# Reading a nanobody interface with Cas2

The target is the CRISPR-associated endoribonuclease Cas2 from Pyrococcus furiosus.

Target sequence: MYIVVVYDVGVERVNKVKKFLRMHLNWVQNSVFEGEVTLAEFERIKEGLKKIIDENSDSVIIYKLRSMPPRETLGIEKNPIEEII

Starting nanobody, numbered sequentially along the chain: QVQLQESGGGLVQAGGSLRLSCTTSGFTSDNYLISWFRQAPGEEREFVGEILNILGLTRYADSVKGRFTISRDNAKNTFYLQMNSLKTEDTAVYYCARLGGAVSTGDSLSDYDPWGQGTQVTVSS

All structures and binding changes here are computed rather than measured, reflecting how a structure prediction model rates each variant's interface.

## CDR2 and the target's strands

Q: What does the replacement I54V do in the binder's CDR2?

A: It ranks slightly higher than the start and becomes the working design. Both isoleucine and valine rest against Val6 on a target strand, so the contacts do not explain the small gain.

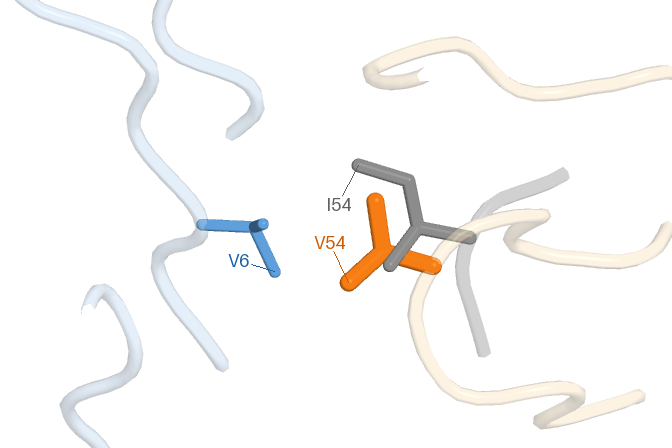
I54V beside target Val6, with the old side chain gray, the new one orange and target residues blue. In every panel, a dashed line is a polar contact in that particular model; some don't hold up in repeat predictions, and the text doesn't count them.

## The CDR loops across helix and strands

Q: How does V103I, in CDR3, fare?

A: It is predicted to be neutral, and the working design keeps valine. Either side chain nestles against target Leu49 and Lys50, on a helix, and nearby Ile53. Contacts shuffle around CDR2 without net benefit.

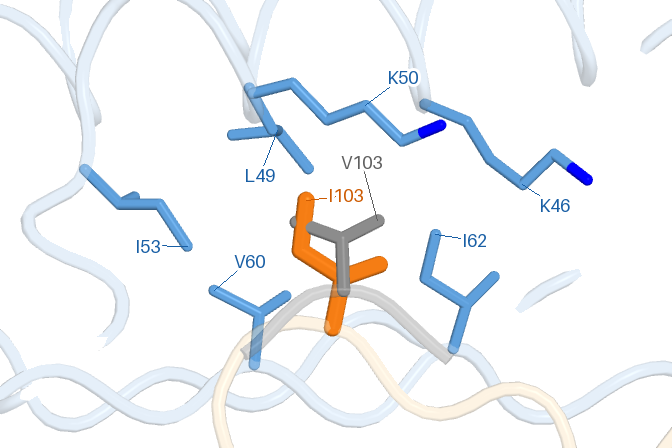
V103I among target Leu49, Lys50, Ile53 and Ile62.

Q: What if V103I comes with D30R and Y32K in CDR1?

A: This mutant ranks far higher, and all three replacements enter the working design. Binder Asp30 had no stable partner, whereas Arg30 hydrogen-bonds to the backbone of target Asn30. Binder Tyr32 only grazed target Ile61, whereas Lys32 forms a salt bridge with target Asp8. The binder shifts, and its Ile103 also reaches target Ile62.

Since V103I alone is neutral, the more positive CDR1 probably matters most, though this mutant cannot separate the contributions.

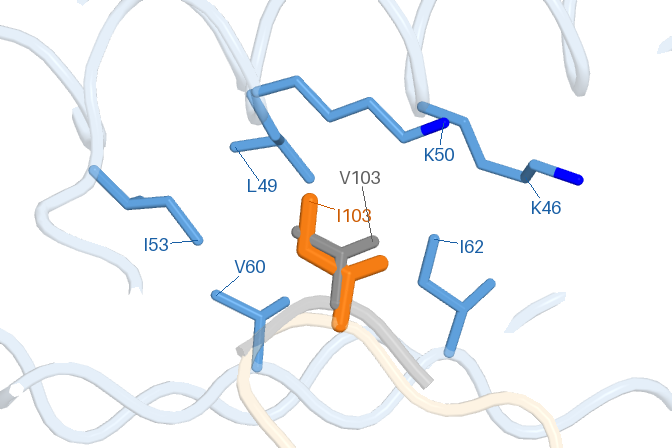
V103I in the triple mutant, with target Leu49, Lys50, Ile53 and Ile62.

Q: What follows from L55F in CDR2 with I103P and S104F in CDR3?

A: The combination scores far below the working design. Binder Leu55 lay against target Val32 and Leu74, Ile103 sat by the helix, and Ser104 paired its backbone with target Val60 and Ile62. The mutant cannot be placed reliably, so its contacts are unknown. Proline might distort the neighboring backbone pairing, but no single replacement can be blamed.

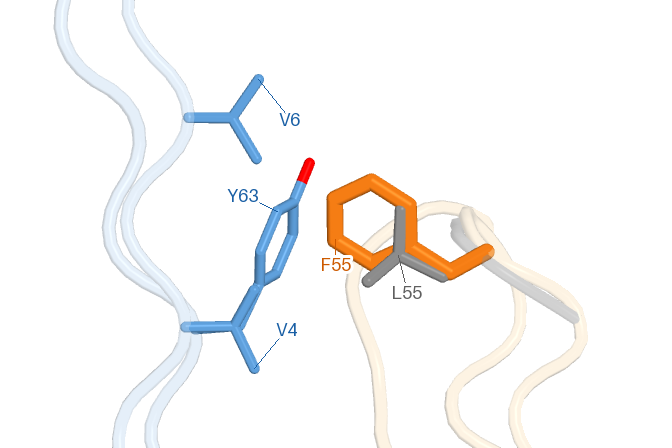
L55F near target Val4, Val6 and Tyr63, with the old binder overlaid on the new pose.

Q: And G101F, in CDR3?

A: It is computed to be unfavorable. Glycine skims target Asp58 and Ser59, while phenylalanine leans on target Ser57 and Ser59. This polar stretch may offer a hydrophobic ring too little to repay the loss of glycine's flexibility.

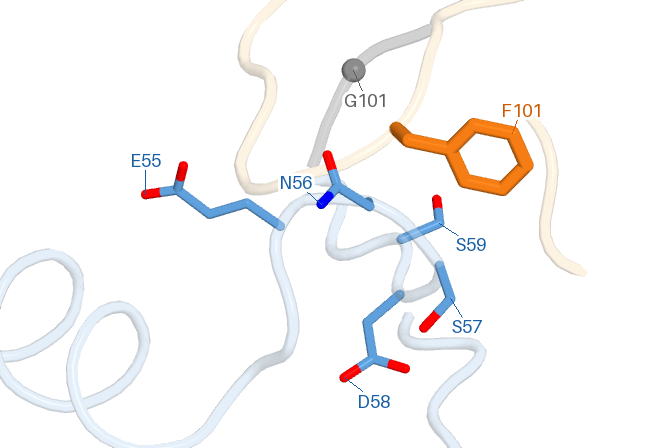
G101F beside the target stretch from Glu55 to Ser59.

Q: Where do R30G and L33Y in CDR1, plus V54Q in CDR2, leave the design?

A: It ranks far lower. In the working design, Arg30 bonds to target Asn30, Leu33 touches target Tyr63, and Val54 meets target Val6 and Val32. No dependable arrangement emerges for the mutant. Losing arginine, adding bulk at 33 or bringing a polar group to two valines could each contribute.

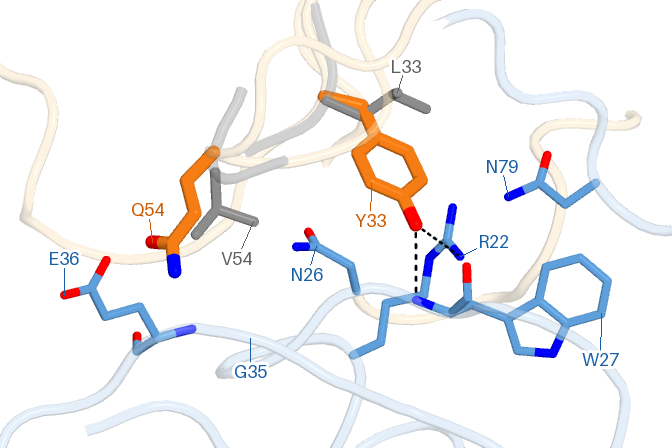
V54Q and L33Y with target Arg22, Asn26, Trp27 and Glu36, the old binder overlaid on the new pose.

## Charged positions in CDR3 and CDR1

Q: What is the effect of D111E in CDR3?

A: It is predicted to be beneficial and joins the working design. The side chain lengthens and keeps its charge, but neither version holds a steady contact with the target, leaving the gain unexplained.

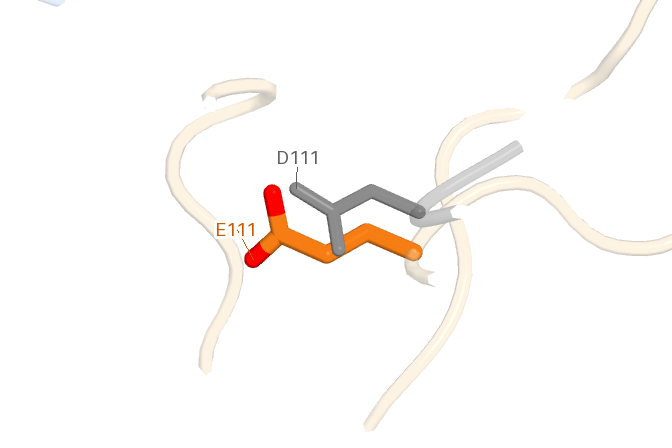
D111E, with no target residue near enough to draw.

Q: How does K32Q compare?

A: It scores far below the working design. The salt bridge to target Asp8 disappears, and glutamine merely brushes target Ile61. Binder Arg30 also loses its hydrogen bonds to target Gln29 and Asn30. This single replacement suggests that polarity is insufficient here: the positive charge appears to hold CDR1 in place.

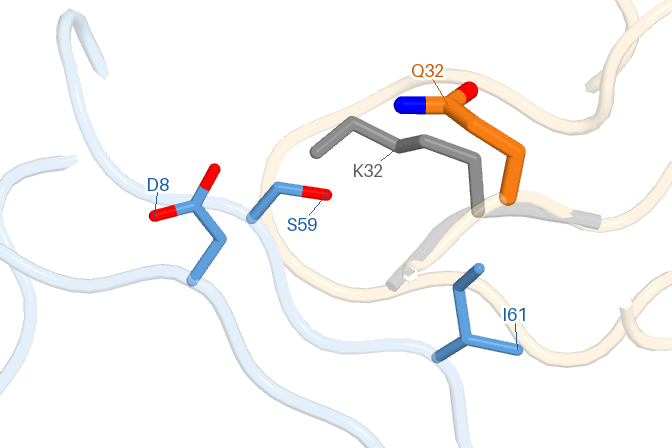
K32Q with target Asp8, Ser59 and Ile61.

Q: What about R30S and K32Y, together with T105S in CDR3?

A: The set is computed to be strongly unfavorable. Binder Ser30 lacks arginine's hydrogen bonds, and Tyr32 gives up the bridge to target Asp8. Binder position 105 trades target Lys64 for Phe42. Given K32Q, the missing charge is a likely cause, while the effect of T105S remains unknown.

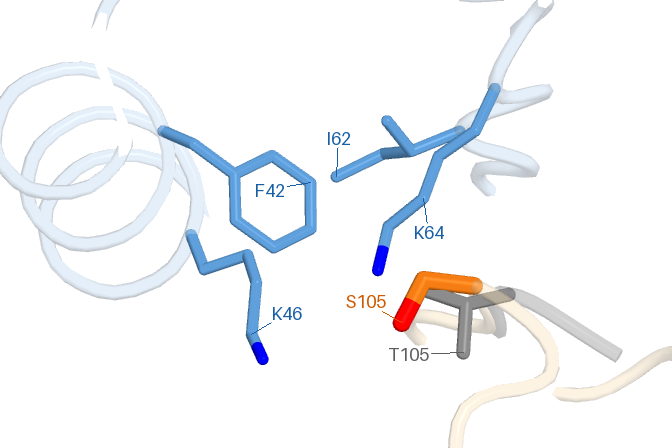
T105S among target Phe42, Lys46, Ile62 and Lys64.

Q: What happens with D107K in CDR3?

A: The mutant ranks lower. Aspartate forms a salt bridge with target Lys64, whereas lysine puts a positive charge near target Lys46 and Lys64. Attraction presumably turns into repulsion, so the charge that suits CDR1 is out of place here.

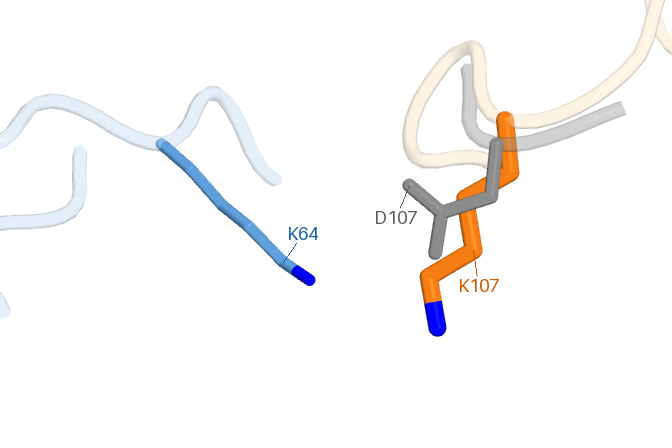
D107K beside target Lys64.

## The CDR3 backbone along a target strand

Q: How does A102Q fare?

A: It is predicted to be deleterious. Both residues touch target Glu55 and share a backbone hydrogen bond with target Val60, and glutamine adds target Ile53. Elsewhere, some hydrogen bonds appear, but binder Leu55 loses target Leu74 and binder Arg59 loses target Tyr63 and Lys64. The longer side chain may disturb the wider fit.

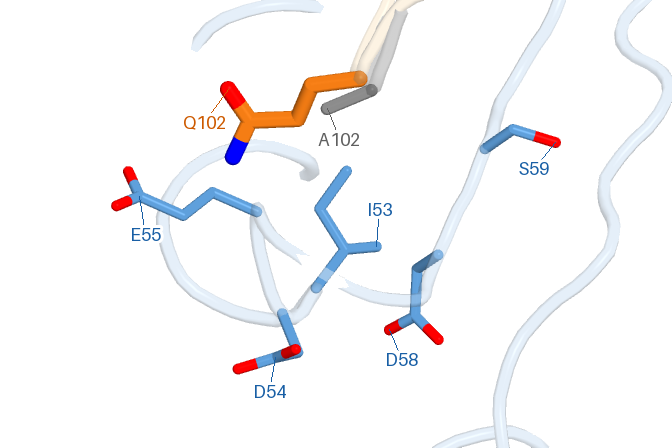
A102Q near target Ile53, Glu55 and Asp58.

Q: What does S104F do by itself?

A: It scores below the working design. The backbone bonds to target Val60 and Ile62 survive, and the binder's framework gains contacts, although its Arg30 lets go of target Gln29. Local contacts offer no clear explanation.

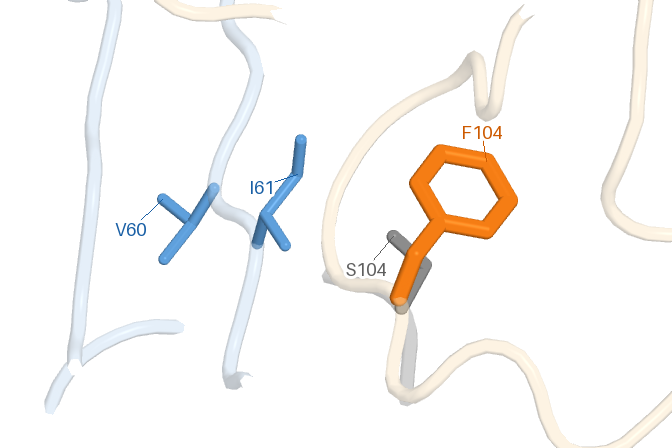
S104F beside target Val60 and Ile61.

## CDR1 together with the other loops

Q: Where does a mutant with R30D, K32Y and V54I rank?

A: It ranks far lower. These starting residues forfeit the bonds to target Gln29 and Asn30 and the bridge to Asp8, while binder Ile54 keeps target Val6 but loses Val32. Binder Ser29 now hydrogen-bonds to target Asp8, apparently a poor substitute for a charged partner.

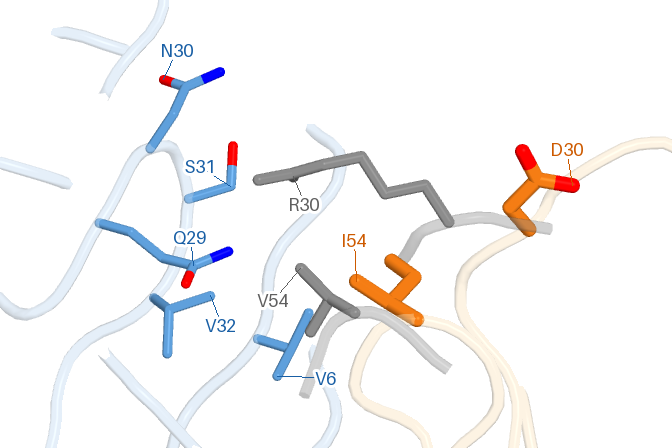
V54I and R30D with target Val6, Gln29, Asn30 and Val32.

Q: Suppose R30S and K32Y accompany I103V?

A: The result is predicted to be strongly deleterious. The same CDR1 hydrogen bonds and salt bridge vanish, and binder Val103 stays by the helix but no longer reaches target Ile62. Valine and isoleucine ranked alike earlier, so CDR1 is the likelier cause.

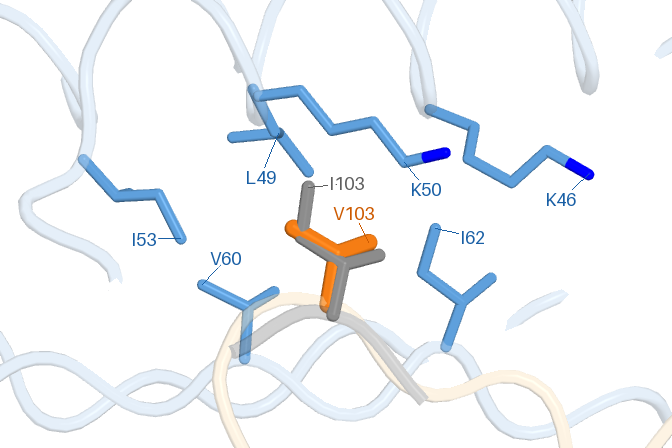
I103V among target Leu49, Lys50, Ile53 and Ile62.

Q: What comes of R30T, K32N and L55F?

A: This mutant scores far below the working design. Binder Thr30 finds no lasting partner, and Asn32 only grazes target Ile61. Both are polar, but seemingly lack the reach and charge of arginine and lysine. Binder Phe55 keeps target Val32 and exchanges Leu74 for Gln29, an effect that cannot be judged separately.

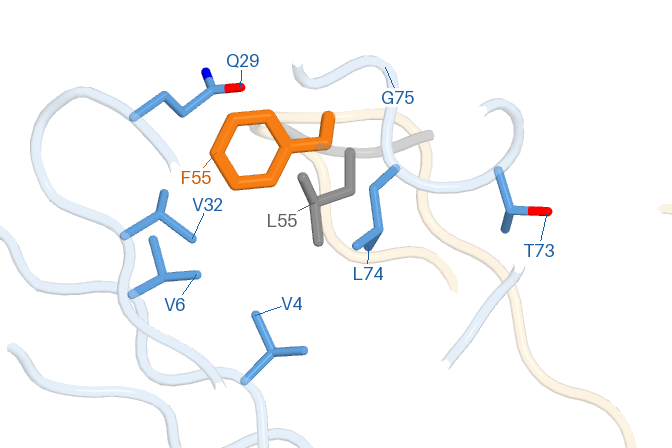
L55F with target Gln29, Val32 and Leu74.

Q: And K32F, with G100K and S104F in CDR3?

A: The combination is computed to be highly unfavorable. Binder Phe32 cannot form the bridge to target Asp8, and neighboring Arg30 loses its hydrogen bonds. Binder Lys100, like the glycine before it, has no stable contact, while Phe104 retains the backbone pairing. A lysine added at 100 does not seem to replace the one at 32.

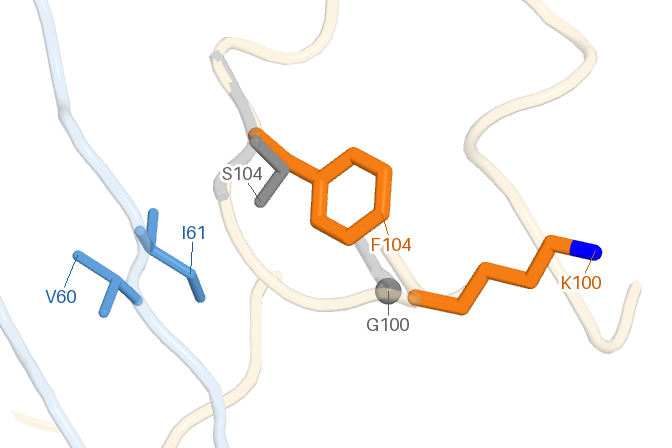
S104F and G100K with target Val60 and Ile61.

## The whole interface

The best design carries D30R, Y32K, I54V, V103I and D111E. It ranks far higher than the start, and its interface is predicted with confidence.

Final sequence: QVQLQESGGGLVQAGGSLRLSCTTSGFTSRNKLISWFRQAPGEEREFVGEILNVLGLTRYADSVKGRFTISRDNAKNTFYLQMNSLKTEDTAVYYCARLGGAISTGDSLSEYDPWGQGTQVTVSS

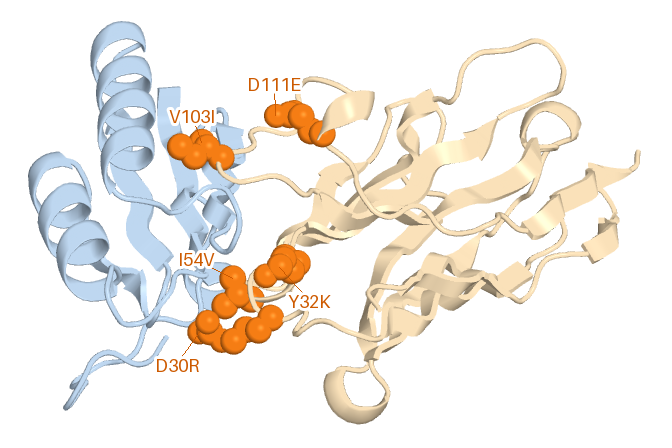
The final complex, with the target pale blue, the binder pale orange and side chains that differ from the start as orange spheres.

The predictions favor charges matched to their surroundings: binder Lys32 at target Asp8 above all, and binder Asp107 at target Lys64. Binder Arg30 supplies hydrogen bonds to target Gln29 and Asn30, though it is never changed alone. Glutamate is preferred at binder position 111 for reasons the contacts do not reveal.

The favored design also lays aliphatic side chains at 33, 52, 54, 55 and 57 over the target surface around Val6, Val32 and Tyr63. Its CDR3 pairs backbones with target Val60 and Ile62 through Ala102 and Ser104, with a branched hydrophobic residue at 103 facing target Leu49, Lys50 and Ile53.

The predictions disfavor an uncharged residue at binder position 32, lysine at 107, and bulky replacements for the small residues at 101, 102 and 104, even when those add contacts.